The surface this nanobody covers is mostly helical, with a neighboring stretch of loop, and it mixes oily side chains with charged ones. It belongs to a DUF86 domain-containing protein from Bacteroidales.

The target sequence, which may be one domain of that protein: MRETAKDKGRLQHILSSIERVQEFTKGMSKEELVNDTLHLHATVYNVQIVGEAVYKLTKEFKESHTETPWRMIEKMRHILVHDYYQINLDILWIVINEDLPVLEEQIKKYISDFKE

The starting nanobody (VHH): QVQLVESGGGLVQAGGSLRLSCAASGRTSSLYYMGWFRQAQGKEREFVATINLDSGSTYYTNSVKGRFTISRDDATNTVYLQMNSLKPEDTAIYYCAALKTRGFLRMLDPEAYNYWGQGTQVTVSS

Computed backbone of the complex, before any changes:
Amino acid sequence: MRETAKDKGRLQHILSSIERVQEFTKGMSKEELVNDTLHLHATVYNVQIVGEAVYKLTKEFKESHTETPWRMIEKMRHILVHDYYQINLDILWIVINEDLPVLEEQIKKYISDFKE
Amino acid sequence: QVQLVESGGGLVQAGGSLRLSCAASGRTSSLYYMGWFRQAQGKEREFVATINLDSGSTYYTNSVKGRFTISRDDATNTVYLQMNSLKPEDTAIYYCAALKTRGFLRMLDPEAYNYWGQGTQVTVSS
Repeated sequence: MRETAKDKGRLQHILSSIERVQEFTKGMSKEELVNDTLHLHATVYNVQIVGEAVYKLTKEFKESHTETPWRMIEKMRHILVHDYYQINLDILWIVINEDLPVLEEQIKKYISDFKE
Repeated sequence: QVQLVESGGGLVQAGGSLRLSCAASGRTSSLYYMGWFRQAQGKEREFVATINLDSGSTYYTNSVKGRFTISRDDATNTVYLQMNSLKPEDTAIYYCAALKTRGFLRMLDPEAYNYWGQGTQVTVSS
């Protein structure tokens, strides 16, 4: 199997992680999430998985889909953890509500472009 | 469709202050963020500061926090960067930029920005 053919499975993994973040934060305010350690840690974990899974996508795939900011998504762990106590939480909330919905739409389209 | 014009650059001694302006014209209602990038000689263009045009929320790169302030005048579609306590390492061409899409990761990425000004030189002498 070509490495680019494995990218579909990697995209499905990314999508699953985004969906978990949405499930874990459903109906929560920022204050509720910050005060719920279980949901907060599960959410942070899945956001970091998105960055790691994007790292595993082939160079060929990423170069042919340049509308997605792959380099910044790969660096998301470093961006989120640079200042754990303040910047992480504010940045995390923006990523959940702004970045992930756009990425989800892009990933769904990319998956649909693969032939079964 | 959006034009950005910077002004306010110049030569200043270390410890001094400058205020940059960026006037936006055209279809500015489509913009979500406006902000500033800078490029020092021989280096890549780097993020400095941005303001969310809906909420007014601001974000700064760590090296300028506490020294630089970004602000906006809605009546004139102008964004300002007040630069205080300037250091020689702040020397660069400063570019105003505007972004039509939301997202923190896009906000940091110069390649995501839709419109750019021509740049204004800031030189800080020691």

Every structure and outcome here is a model's prediction, untested at the bench. Numbering runs sequentially along each chain, with no antibody scheme, and residues are the nanobody's unless marked as the target's. Each variant is built on and compared with the best design so far, called the template. The first template is the starting nanobody, which cannot be placed on the target with confidence.

What happens with F104K and L105F, neighbors in CDR3, the third binding loop? Neither original residue has reliable contacts.

Result: Predicted binding is weaker, and both mutations are dropped. The variant's placement is also uncertain, so contacts cannot explain the loss.

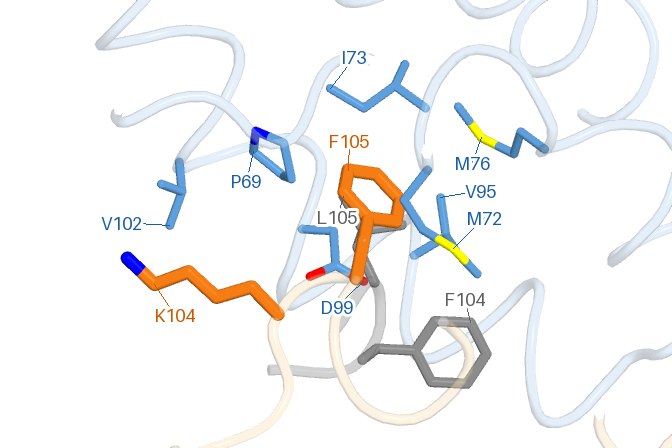
F104K and L105F near target M72, V95 and D99, with the template laid onto the variant's pose, old side chains in gray, new ones in orange and target residues in blue. In every panel, a dashed line is a polar contact in that particular model; only those that persist from model to model count as bonds in the text.

How about Y32R in CDR1, with G103E and D109V in CDR3? All three alter charge at positions with no established partners.

Result: Computed binding goes down, so the template stays. With neither design reliably docked, the cause remains open.

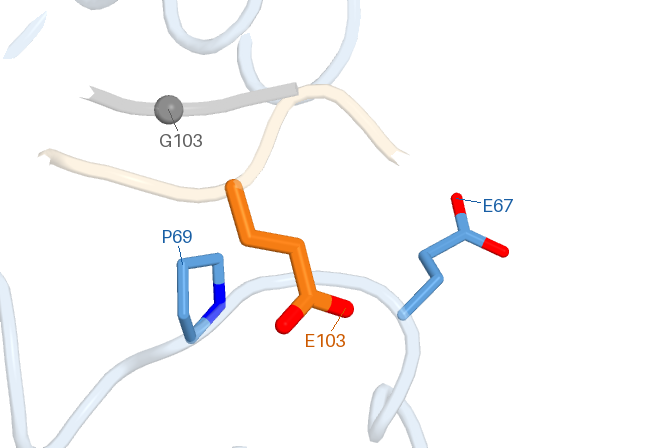
G103E near target E67 and P69, with the template laid onto the variant's pose.

What comes of Y32K, F104G and R106I? They replace two aromatic residues and an arginine, whose contacts are likewise unknown.

Result: Predicted binding is about the same, and the mutations are not kept. No dependable interface emerges.

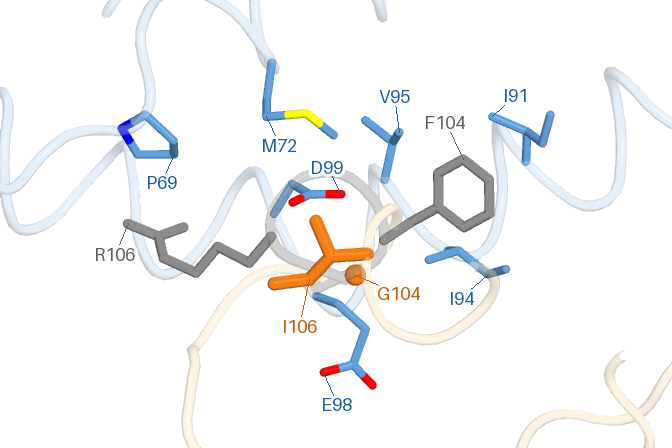
F104G and R106I beside target P69, I91, I94 and V95.

What do F104Y and L105F do together? One adds a hydroxyl to a ring and the other trades leucine for a ring, in a loop with no settled place on the target.

Result: Computed binding goes up, and this variant becomes the template. The nanobody now docks convincingly. Y104 rests against target I91, I94 and V95, while F105 lies among target M72, K75, M76, I79 and V95. Both use their backbones to hydrogen-bond to target D99. Covering this largely oily patch probably helps, though neither mutation can claim the gain alone.

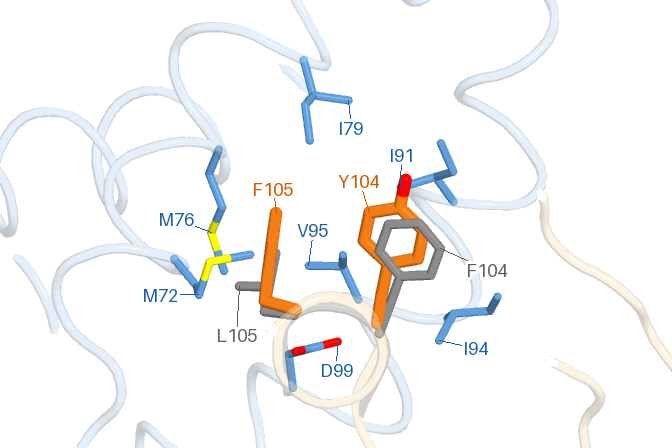
F104Y and L105F among target M72, M76, I79, I91, I94, V95 and D99.

What if an arginine moves along CDR3, through R106S and A112R? R106 leans on target P69, while A112 has no lasting contact.

Result: Predicted binding weakens, and the template is unchanged. The placement becomes uncertain again, perhaps because serine is too short to support the loop against target P69.

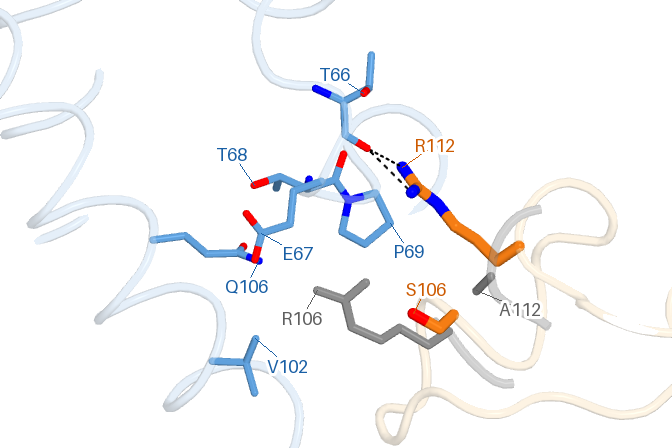
R106S and A112R beside target T66, E67, T68 and P69.

How does the interface respond to Y33R, G103M and F105Q? Y33 in CDR1 and the backbone of G103 both hydrogen-bond to target E98, and F105 sits in the oily patch.

Result: Computed binding falls sharply, and the variant is set aside. Its contacts cannot be read reliably. A polar glutamine plausibly suits the patch poorly, and methionine may crowd a turn that glycine allows, but the effects are not separated.

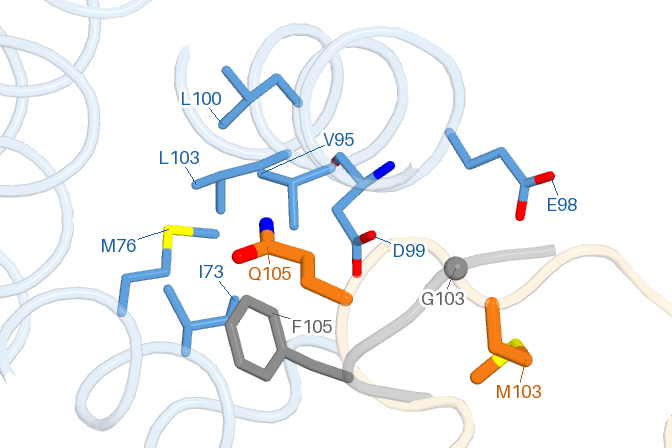
F105Q and G103M near target M76, V95, E98 and D99, with the variant laid onto the template's pose.

What about N52F, Y104K and R106K? N52 in CDR2 only grazes target E98, Y104 covers target I91, I94 and V95, and R106 meets target P69.

Result: Predicted binding is much weaker, so the template holds. No clear docking remains. One likely contributor is lysine at 104, which offers a charge where a broad ring covered hydrophobic side chains.

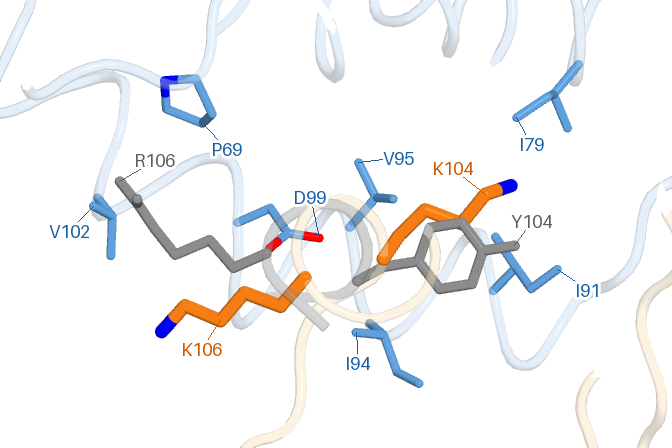
Y104K and R106K near target P69, I91, I94 and V95.

What follows from Y104F, F105L and R106K? These restore the starting pair over the oily patch and swap the arginine that touches target P69 for another positive residue.

Result: Down goes computed binding, and the template is retained. This variant is simply the starting nanobody plus R106K, and it is similarly hard to place. The tyrosine hydroxyl may matter, although the template's contacts show no specific partner for it.

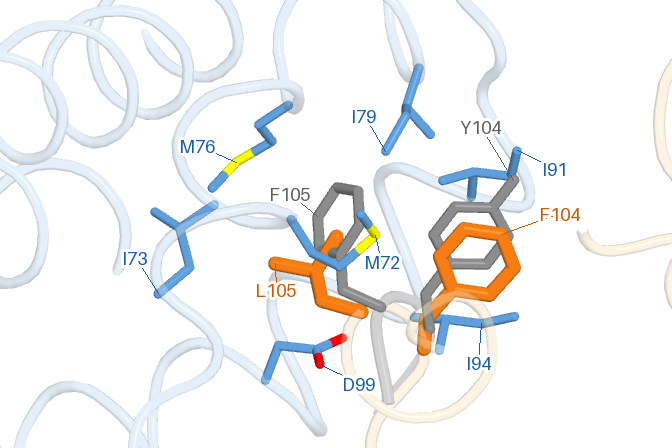
Y104F and F105L among target M72, I73, I79, I91 and I94.

What is the effect of S55D in CDR2 together with A112R? Neither old residue touches the target consistently.

Result: Predicted binding is weaker, and the pair is not adopted. Yet R112 hydrogen-bonds to the backbone of target T66 and T68 and lies against target P69, while F105 adds contact with target I73 and D99. These contacts do not explain the decline. D55 finds no steady partner, though its charge could be unwelcome near an acidic surface.

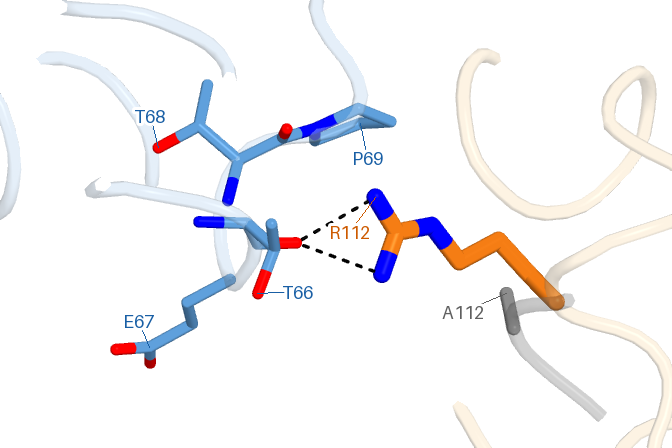
A112R alongside target T66, E67, T68 and P69.

How do G103H and Y104I fare? The glycine's backbone bonds to target E98, and the tyrosine spans target I91, I94 and V95.

Result: There is a large drop in computed binding, and both are discarded. The nanobody loses its defined position. Isoleucine is hydrophobic, so oiliness alone may be insufficient at 104, or position 103 may have no room for a side chain.

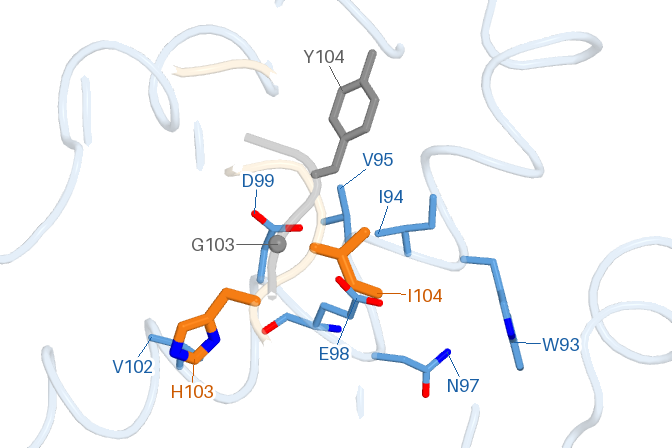
G103H and Y104I near target I94, V95, E98 and D99, with the variant laid onto the template's pose.

What do N52K and R102H change around target E98? N52 brushes that glutamate, and R102 in CDR3 rests against it.

Result: Computed binding goes down, leaving the template in place. K52 forms a salt bridge with target E98 and H102 still touches it, but Y33 loses its hydrogen bond there. Y104 also reaches target I79, and F105 reaches target I73 and D99. The salt bridge may merely displace a better arrangement, since charged groups pay a price for shedding water.

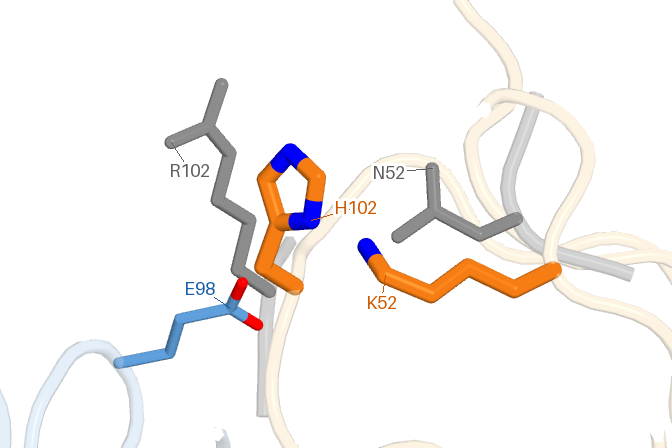
N52K and R102H around target E98.

Where do N52D, Y59F and F105Y lead? N52 is at the fringe of target E98, Y59 in CDR2 touches target I94, and F105 occupies the oily patch.

Result: Predicted binding holds roughly level, and the template stays. F59 keeps the contact with target I94, and Y105 keeps most of the patch, trading side-chain contact with target I79 for target D99. D52 has no stable partner, and Y33 loses its bond to target E98. Unless opposing effects cancel, either ring seems acceptable at 59 and 105.

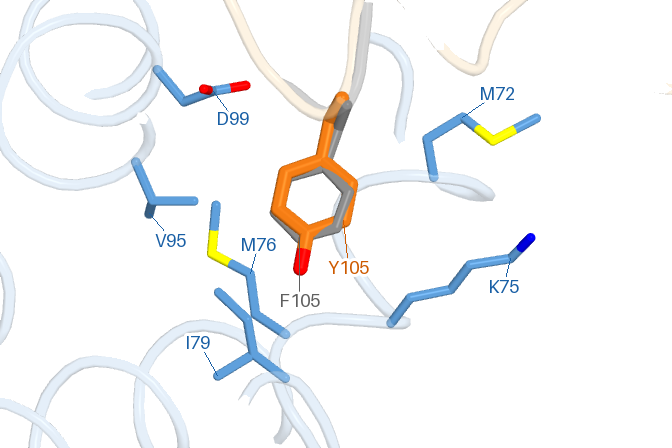
F105Y among target M72, K75, M76, I79, V95 and D99.

What if G103D and Y104R put opposite charges side by side? G103 bonds through its backbone to target E98, while Y104 does the same with target D99 and lies over target I91, I94 and V95.

Result: Computed binding goes down steeply, so neither mutation is carried forward. The variant has no trustworthy placement. Aspartate may be repelled by target E98 and D99, and arginine may fit the hydrophobic surface poorly.

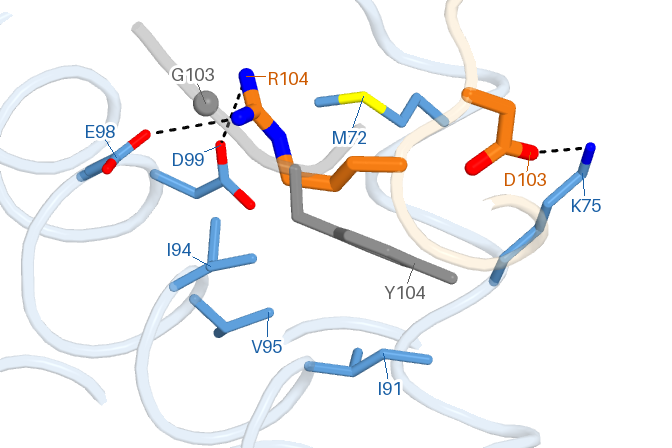
G103D and Y104R near target I91, I94, V95, E98 and D99.

What happens when F105N is paired with L108F? Both original CDR3 residues touch target M72, with F105 extending across the surrounding patch.

Result: The variant has weaker predicted binding and is left behind. Its docking is unresolved. Like glutamine earlier, asparagine probably makes a poor partner for oily side chains, though extra bulk at 108 could also contribute.

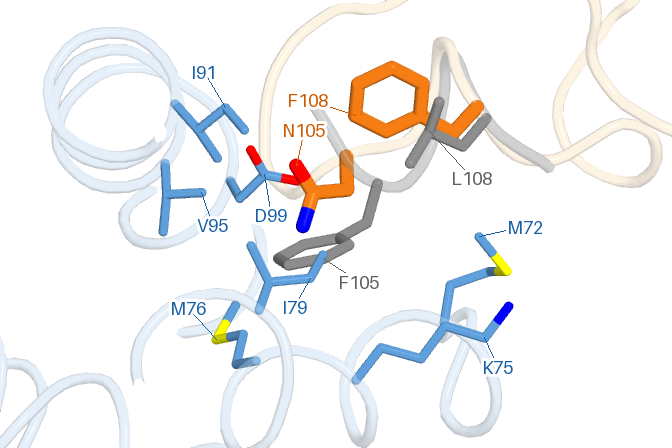
F105N and L108F near target M72, K75, M76, I79 and V95, with the variant laid onto the template's pose.

What do F105L, M107A and A112R bring to CDR3? F105 contacts target M72, K75, M76, I79 and V95, whereas M107 and A112 have no regular partners.

Result: Predicted binding is much stronger, and this variant becomes the template. L105 nestles against target I73, I79, V95 and D99 and keeps the backbone bond to that aspartate. R112 again hydrogen-bonds to the backbone of target T66 and T68 and rests on target P69, while A107 makes no lasting contact. Elsewhere, Y33 presses on target E98, N52 gains a hydrogen bond to it, and Y59 reaches target D90. R112 may supply a second anchor, but A112R and F105L each appeared in variants with weaker predicted binding, so the gain seems to depend on the combination, or on M107A, which is never tried alone.

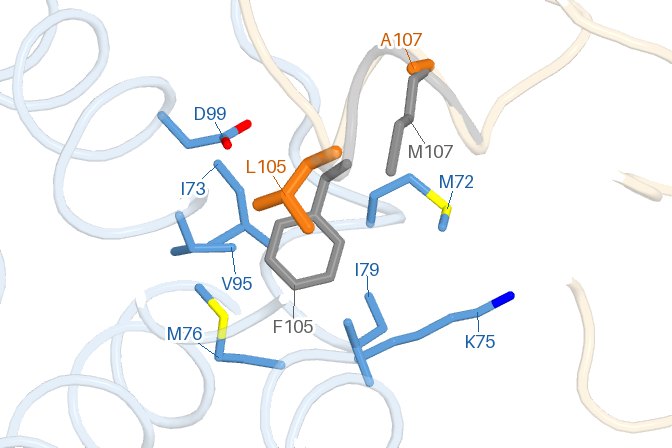
F105L and M107A with target M72, I73, I79, V95 and D99.

This is the best design overall, with far stronger predicted binding than the start and a confidently modelled interface. Position 105 is back to leucine, so the net mutations are F104Y, M107A and A112R.

The final nanobody: QVQLVESGGGLVQAGGSLRLSCAASGRTSSLYYMGWFRQAQGKEREFVATINLDSGSTYYTNSVKGRFTISRDDATNTVYLQMNSLKPEDTAIYYCAALKTRGYLRALDPERYNYWGQGTQVTVSS

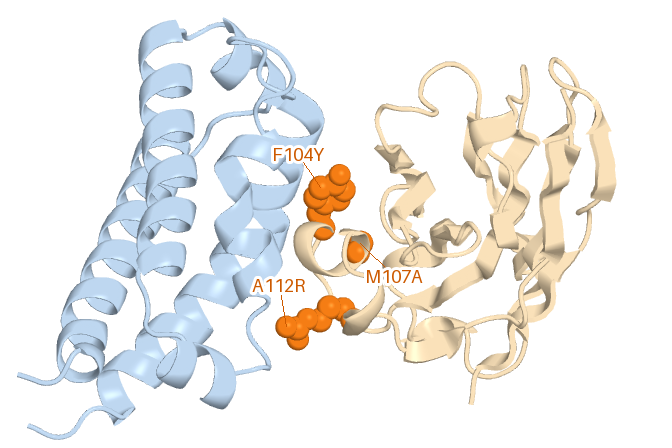
The whole final complex, with the target in pale blue, the nanobody in pale orange and the side chains that differ from the start as orange spheres.

For this target, the predictions favor a CDR3 that covers the oily helical patch while offering its backbone to target E98 and D99. That means glycine at 103, tyrosine at 104 over target I91 and I94, and leucine or an aromatic ring at 105 beside target V95. L108 and an aromatic residue at 59 extend the hydrophobic cover, and Y33, N52 and R102 gather around target E98.

At the rim, the favored design holds the target's T66 to P69 loop with arginines at 106 and 112 and has a small alanine at 107. D109 forms a salt bridge with target R71, and framework N62 hydrogen-bonds to target H82. Because mutations always come in groups here, the cautions are inferences: avoid adding a side chain at 103, a charge at 104 or a polar amide at 105, keep R106, and do not assume that an extra salt bridge will strengthen predicted binding.